# Nanobody mutations against a GIY-YIG nuclease family protein

The target was a GIY-YIG nuclease family protein from Flavobacteriaceae.

Target sequence: MKTLYILFSQSANQFYTGMTSDLEERLKKHRAGAYKNAFTKKAKDWEVVLKYHCLHTKDARYLEQFIKRMKSKKFISKVINDPEILTSILQNRF

Starting nanobody, numbered sequentially along the chain: QVQLQESGGGLVQAGGSLRLSCTTSGLTFGNWIISWFRQAPGEEREFVGAINLKDGRTDYADSVKGRFTISRDNAKNTFYLQMNSLKTEDTAVYYCAADRYGASRVVRFFAYWGQGTQVTVSS

Predicted structure:
Amino acid sequence: MKTLYILFSQSANQFYTGMTSDLEERLKKHRAGAYKNAFTKKAKDWEVVLKYHCLHTKDARYLEQFIKRMKSKKFISKVINDPEILTSILQNRF
Amino acid sequence: QVQLQESGGGLVQAGGSLRLSCTTSGLTFGNWIISWFRQAPGEEREFVGAINLKDGRTDYADSVKGRFTISRDNAKNTFYLQMNSLKTEDTAVYYCAADRYGASRVVRFFAYWGQGTQVTVSS
Repeated sequence: MKTLYILFSQSANQFYTGMTSDLEERLKKHRAGAYKNAFTKKAKDWEVVLKYHCLHTKDARYLEQFIKRMKSKKFISKVINDPEILTSILQNRF
Repeated sequence: QVQLQESGGGLVQAGGSLRLSCTTSGLTFGNWIISWFRQAPGEEREFVGAINLKDGRTDYADSVKGRFTISRDNAKNTFYLQMNSLKTEDTAVYYCAADRYGASRVVRFFAYWGQGTQVTVSS
């Protein structure tokens, strides 16, 4: 089981997409700057704006890659307002 | 109100077996995932296994695959973690947790947690 997550930093005005086996521990490490050269080091006010539990790692990885390829704040905002879009993306993956 | 209570923890010798129970109340219709986590002192919390209540599919951490099995008893609103071939590294506090399967705006990792039950595996 993996959890897809989206962070937002108000100070950076940016989103970050990731996946983890423990969201609380992952967020703690992002806020502490524990990931050298990570995108998230540019700010310390990261907050979770969406989580999506996937039973299998391959589903979380597929969604993460899909969102990162889109490179679109508009798309991310749409997903946050209508999270069922992620379920539809998985269902239509075949 | 969703509530979870673990039971069945205790002391067991290496190679032995133990069954944990997670009794639930307040789970509504919909897409739930029930997960087991464990945490040893000084360690990060570790995923153990999960069951998707919509379709009954399960997943397990590689460290427990083939030794641990999740099952459910719908009549008793209870989920089980059957632990076989126990090792000393399985020593931890075991938690059951529940959340909606799929997307949620709730910022907690899992929305609902039990209190935990101690499992100690002696050599």

All structures here were computed, so every effect on binding is a prediction rather than a measurement.

## 1. I33V

I33V was predicted to impair binding severely relative to the starting nanobody, the initial reference. In CDR1, I33 had rested against target H53, but the valine mutant gave no reliable bound structure. Valine keeps the branched, hydrophobic character and is just one carbon smaller, which suggests that this contact needed isoleucine's full reach.

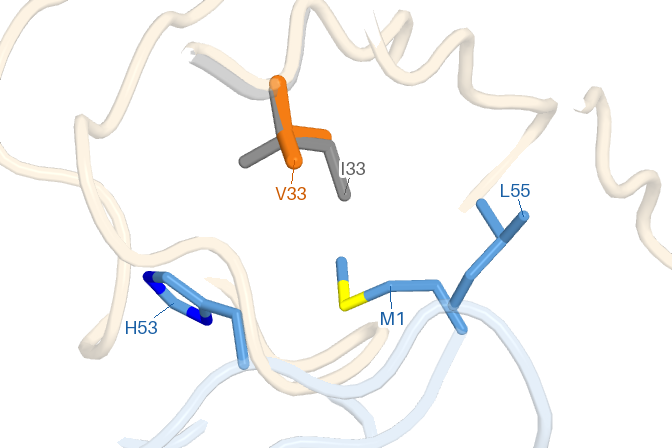
I33V overlaid on the reference pose, with the old side chain in gray, the new one in orange and target M1, H53 and L55 in blue. The close-ups each come from a single predicted structure, whose polar contacts are dashed; the text follows the consensus of the predictions, so the two can differ.

## 2. R100Y+R108K

With R100Y+R108K, both in CDR3, predicted affinity was much lower. R100 had only grazed target H53, and R108 had hydrogen-bonded to target K51 through its backbone, as lysine also could. The mutant could not be placed reliably on the target. The old contacts did not explain this loss, and neither mutation was tested alone.

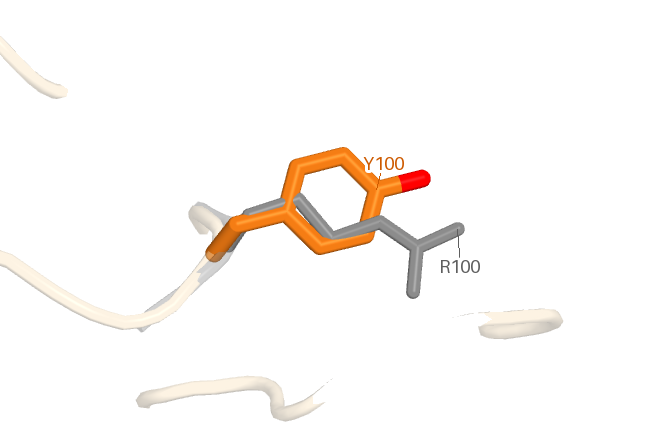
R100Y overlaid on the reference pose, with no target residue near enough to draw.

## 3. F109I

Predicted binding was sharply reduced by F109I. This CDR3 phenylalanine had lain against target T3, S21, D22, L23, E24 and H53, while its backbone hydrogen-bonded to target K51. No convincing complex emerged with isoleucine. Hydrophobicity alone was apparently insufficient, perhaps because a branched chain cannot cover the same surface as a flat ring.

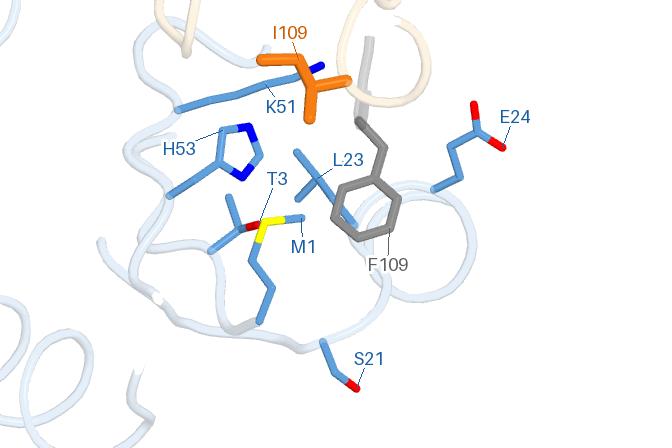
F109I beside target T3, S21, L23, E24, K51 and H53.

## 4. D59S+R105P

D59S+R105P was predicted to improve binding, and this mutant became the reference. In CDR2, D59 had hydrogen-bonded to the backbone of target M1 and touched target L55 and H56. Serine kept the M1 bond and the L55 contact, gave up packing against H56, and added a hydrogen bond to the L55 backbone. A small, neutral hydroxyl may fit beside leucine more easily than a carboxylate does.

CDR3 position 105 made no lasting target contact as either arginine or proline, although proline could have stiffened the loop. The mutations came together, so neither could be credited alone.

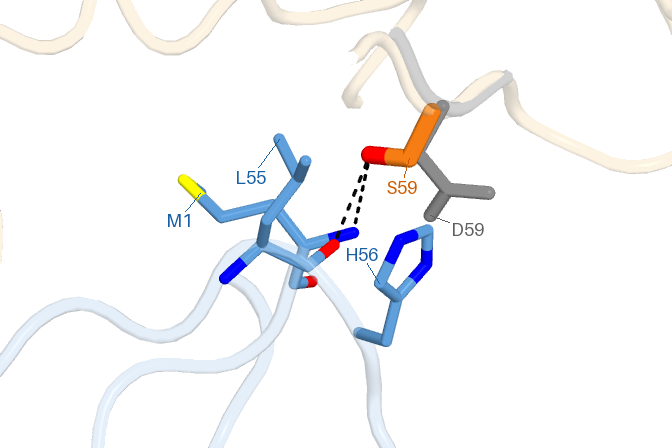
D59S with target M1, L55 and H56.

## 5. T58V

T58V left predicted binding essentially unchanged, so the reference remained D59S+R105P. Both threonine and valine at this CDR2 position merely brushed target L55 and H56. Exchanging a hydroxyl for a methyl preserves the side chain's shape, and it seemed to matter little at the margin of the interface.

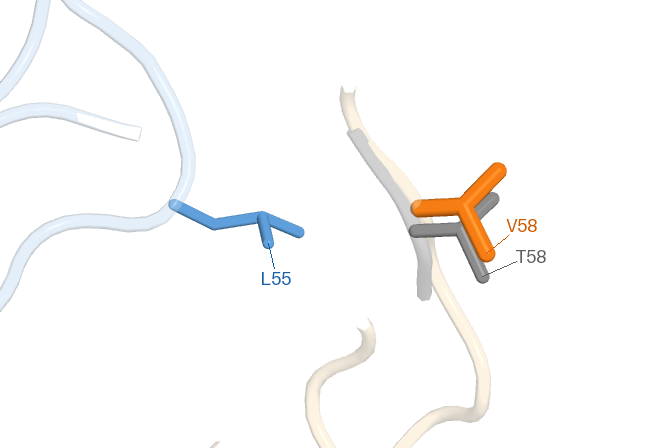
T58V next to target L55.

## 6. A50M+F109D

For A50M+F109D, predicted affinity was far lower. A50 in CDR2 had made glancing contact with target M1 and L55. Binder F109 had covered target S21 through E24 and H53, with backbone hydrogen bonds to K51 and H53. The mutant had no dependable binding mode. Aspartate removed the ring and would bring negative charge near target D22 and E24, a plausible cause, though the larger methionine might also have contributed.

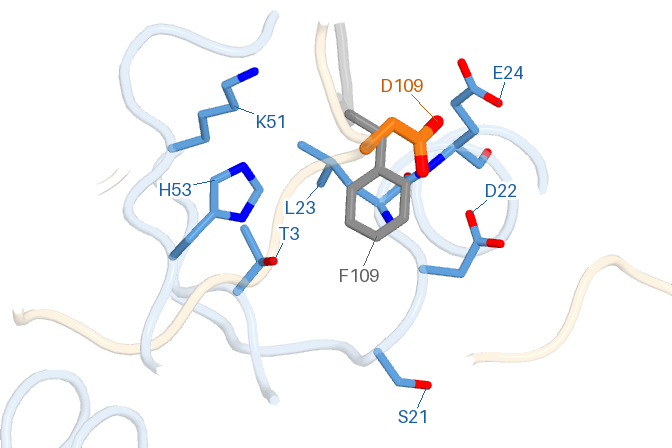
F109D superimposed on the reference pose, among target S21, D22, L23, E24, K51 and H53.

## 7. A103D

A103D was predicted to impair binding greatly. This CDR3 alanine had nestled against target Y52 and P83, whereas the aspartate mutant yielded no trustworthy complex. Tyrosine and proline rings offer a largely nonpolar surface that suits a methyl group. A carboxylate there would probably shed water without gaining a compensating partner.

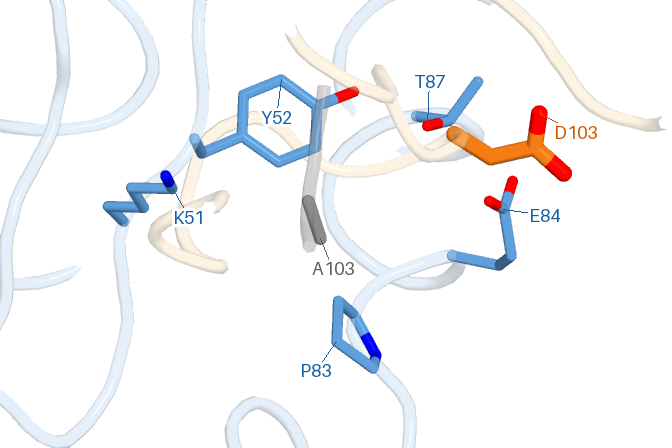
A103D laid over the reference pose, near target Y52, P83 and E84.

## 8. A103M+F109H

Predicted binding was much reduced with A103M+F109H. In the reference, A103 had met target Y52 and P83, and F109 had spanned target S21 through E24 and H53. Where the mutant would sit was uncertain. Histidine retains a ring but is smaller and more polar than phenylalanine, while methionine needs more room than alanine. Either CDR3 change could have disturbed the fit.

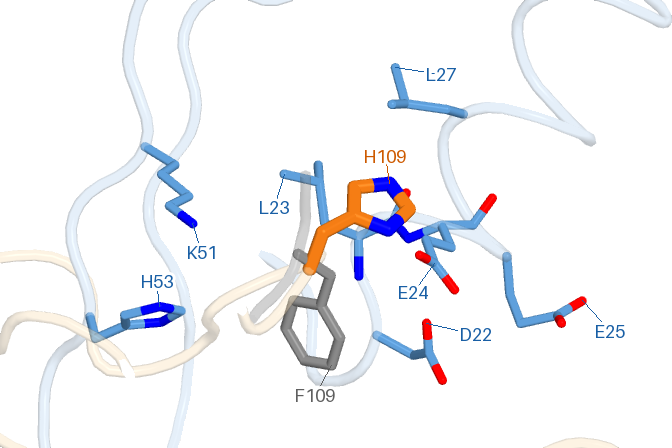
F109H overlaid on the reference pose, with target D22, L23, E24, K51 and H53.

## 9. V107T+F110Y

The CDR3 pair V107T+F110Y had markedly lower predicted affinity. V107 had leaned on target V48 and F110 on target M1 and H53, and no credible bound arrangement was found after their replacement. Each mutation introduced a hydroxyl at a packing contact. Burying such a group without a hydrogen-bond partner is costly, which may have been the problem at either position or both.

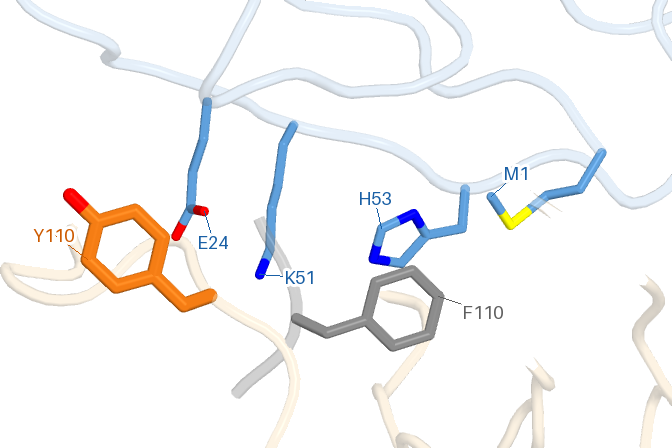
F110Y superimposed on the reference pose, beside target M1, E24, K51 and H53.

## 10. G102A

G102A was predicted to impair binding heavily. G102 in CDR3 had formed a backbone-to-backbone hydrogen bond with target H53, and with alanine the nanobody could not be positioned with any certainty. Glycine permits close approaches and backbone angles that other residues disfavor, so even one methyl group may have prevented this pairing.

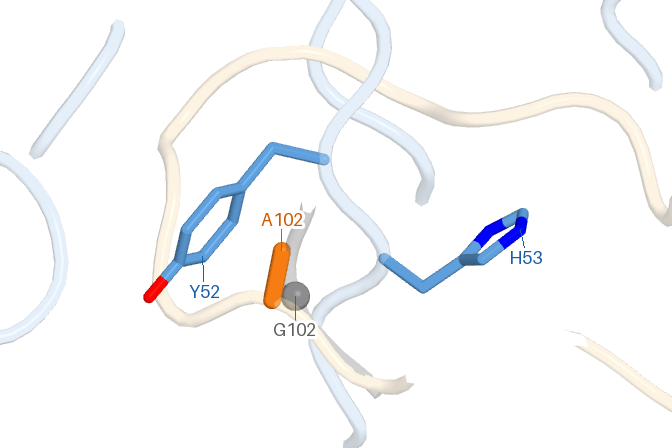
G102A laid over the reference pose, next to target Y52 and H53.

## 11. S104D+V107M

With S104D+V107M, predicted binding was greatly reduced. Within CDR3, S104 had only skimmed target K51, while V107 had sat against target V48. The mutant produced no reliable complex, so there was no evidence of a salt bridge from the new aspartate to K51. The added charge or the longer methionine might have been responsible, but their effects could not be separated.

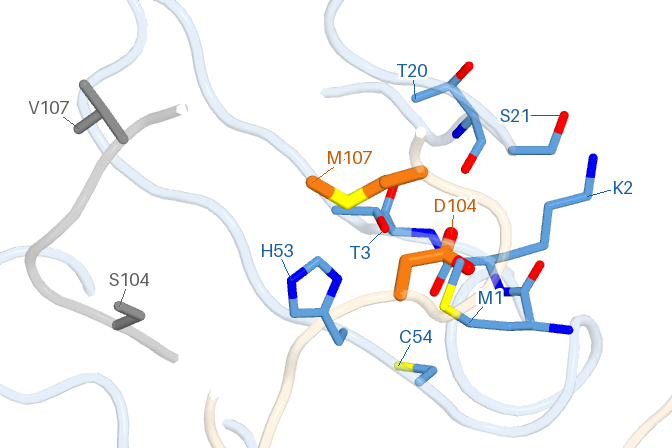
S104D+V107M overlaid on the reference pose, with target M1, K2, T3, T20, S21, H53 and C54.

## 12. G102L

Predicted affinity was far lower for G102L. Leucine reached target P83, but the backbone hydrogen bond between glycine and target H53 disappeared. Binder A103 also lost its own contact with P83, and binder S59 lost its hydrogen bond to target M1. The new hydrophobic contact apparently came at the expense of the wider fit, consistent with the poor tolerance of alanine here.

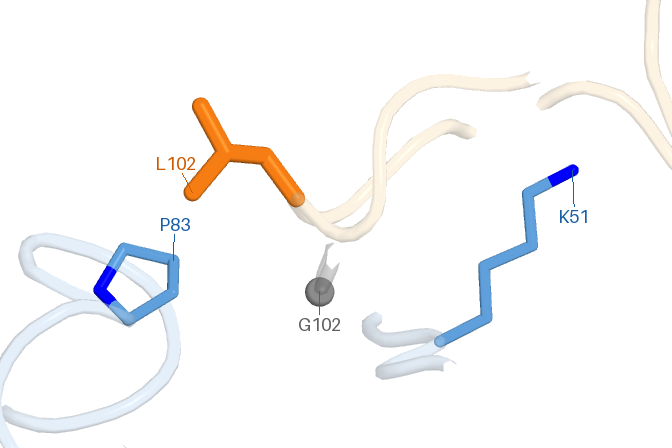
G102L near target K51 and P83, with the reference binder laid onto the mutant's pose.

## 13. A50Y+A111V

A50Y+A111V was predicted to impair binding strongly. Both alanines had touched the target only lightly, A50 in CDR2 at M1 and L55, and A111 in CDR3 at K51. The bulkier mutant had no well-defined placement. Light contact need not mean spare room, and either larger side chain might have crowded the target or the nanobody's own loops.

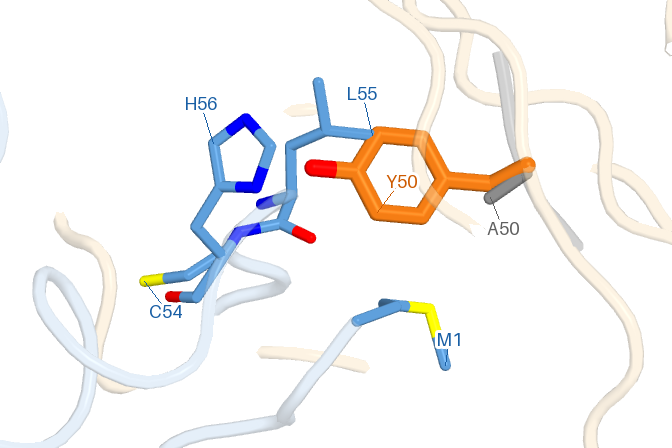
A50Y superimposed on the reference pose, near target M1, C54, L55 and H56.

## 14. Y101L+G102L

Predicted binding was reduced by Y101L+G102L, though less severely than by G102L alone. Y101 in CDR3 had contacted target L55 and hydrogen-bonded to its backbone. L101 instead lay against target Y52 and H53 and took over the backbone bond to H53 formerly made by G102, while L102 met target Y52, P83 and E84.

Elsewhere, binder A103 exchanged target P83 for K51, and binder S104 gained hydrogen bonds to the backbones of target V49 and I80. Binder S59 lost its bond to target M1, and F109 lost contact with target S21. Y101L thus seemed to soften the effect of G102L by letting the loop shift, without matching the reference.

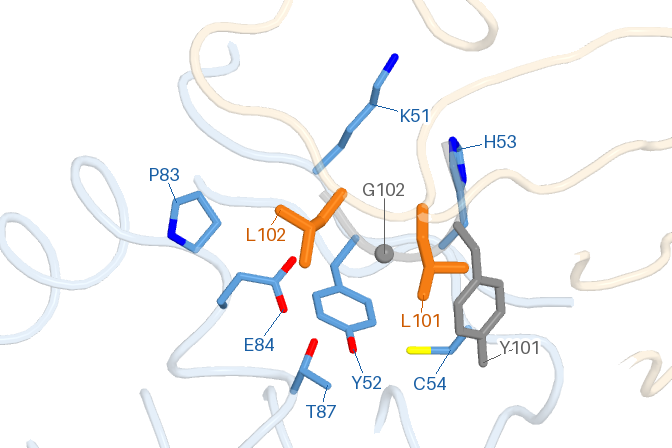
Y101L+G102L with target Y52, H53, C54, P83 and E84.

## 15. F109A

F109A gave much lower predicted affinity. Alanine removed the CDR3 ring that had covered target S21 through E24 and H53, and no persuasive bound structure remained. Since alanine could in principle still make the backbone hydrogen bonds to target K51 and H53, the result pointed to the side chain's importance, as F109I had.

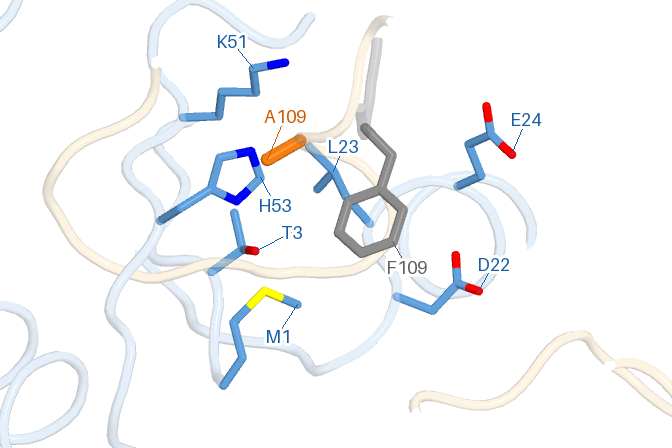
F109A laid over the reference pose, among target T3, D22, L23, E24, K51 and H53.

## 16. R100K+V106A

For R100K+V106A, both in CDR3, predicted binding was severely reduced. R100 had made marginal contact with target H53, and the V106 backbone had hydrogen-bonded to target K51. The mutant's position on the target was unresolved. These contacts offered no clear explanation, although both mutants that replaced R100 fared badly, leaving open a role in supporting the loop.

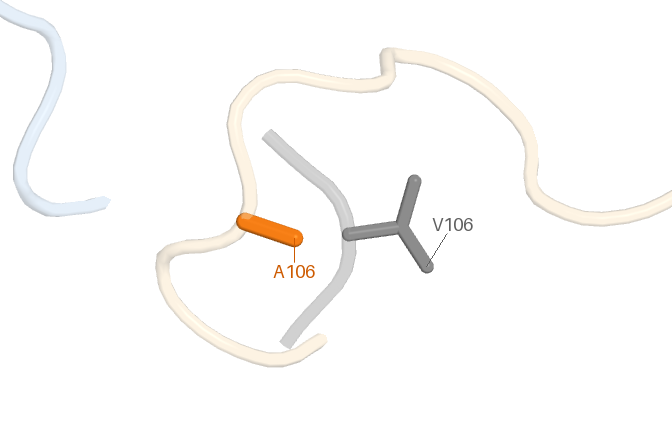
V106A, with no target residue close enough to be shown.

## 17. N52I

N52I was predicted to improve binding, and it joined D59S+R105P in the reference. Asparagine at this CDR2 position had scarcely reached target L55, whereas isoleucine packed against it. Binder R57 also gained contact with L55, and binder Y101 with target C54. Replacing a polar amide with a hydrocarbon side chain probably gave the leucine a better partner and helped neighboring residues settle around it.

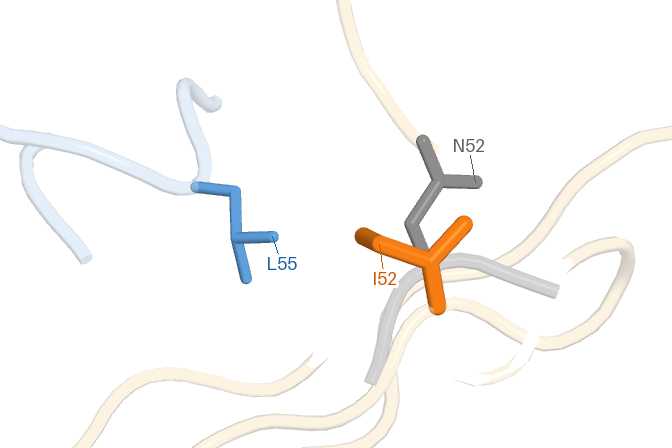
N52I beside target L55.

## 18. R57Y+D99T

With R57Y+D99T, predicted affinity was far lower, and the reference was kept. R57 in CDR2 had rested on target L55. D99 in CDR3 had formed a salt bridge with target K51 and both touched and hydrogen-bonded to target H53. No reliable complex was obtained for the mutant. Neutral threonine cannot replace the salt bridge, making D99T a reasonable suspect, but an effect of R57Y could not be excluded.

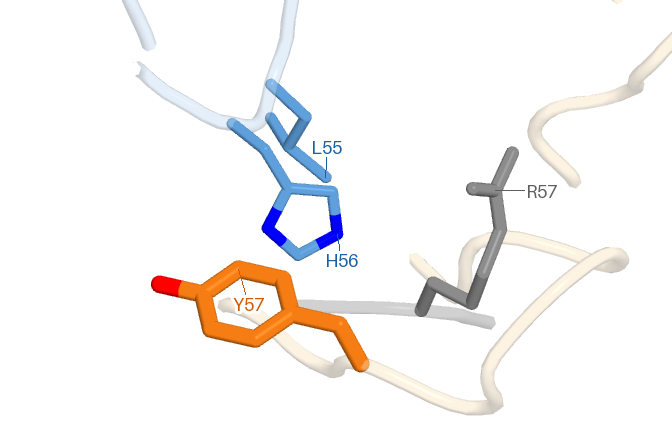
R57Y with target L55 and H56.

## The overall best design

The best design carried N52I+D59S+R105P. Its predicted affinity was much higher than that of the starting nanobody, and its interface was modelled with confidence.

Final sequence: QVQLQESGGGLVQAGGSLRLSCTTSGLTFGNWIISWFRQAPGEEREFVGAIILKDGRTSYADSVKGRFTISRDNAKNTFYLQMNSLKTEDTAVYYCAADRYGASPVVRFFAYWGQGTQVTVSS

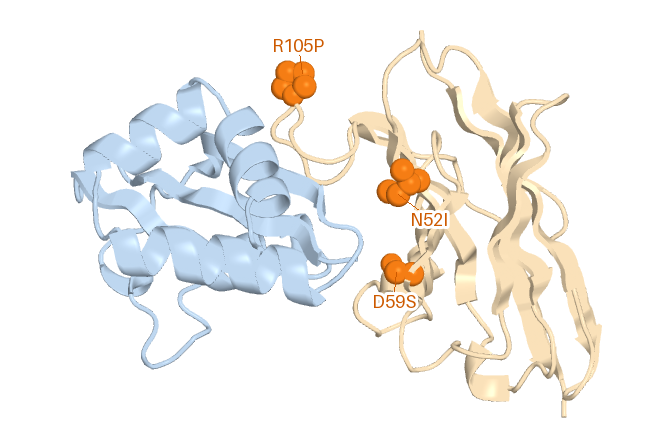
The whole final complex, with the target in pale blue, the binder in pale orange and the side chains that differ from the start as orange spheres.

## What this target wants from a binder

The predictions favored a CDR3 that ran closely along target K51 to H53. Binder G102, V106, R108 and F109 supplied backbone hydrogen bonds, and D99 supplied a negative charge opposite K51. Single mutations gave the clearest support for phenylalanine at 109, glycine at 102, isoleucine at 33 against target H53, and alanine over aspartate at 103 against target Y52 and P83. Nonpolar V107 and F110 also belonged to the favored interface, although they were changed only in pairs.

Around target L55, the models preferred a hydrophobic isoleucine at binder position 52. They also favored a small hydrogen-bonding serine at 59, tested only together with proline at 105. In the binder framework, F37 and F47 contacted target M1, E44 formed a salt bridge with target K29 despite lying near the like-charged E25, and R45 paired with target D22 and E24. None of those framework positions was varied.

The predictions argued against replacing the F109 ring, giving G102 a side chain, shortening I33 or putting a negative charge at 103. More tentatively, the paired mutations argued against bulk at 50, hydroxyls at 107 and 110, and loss of R100 or the D99 charge.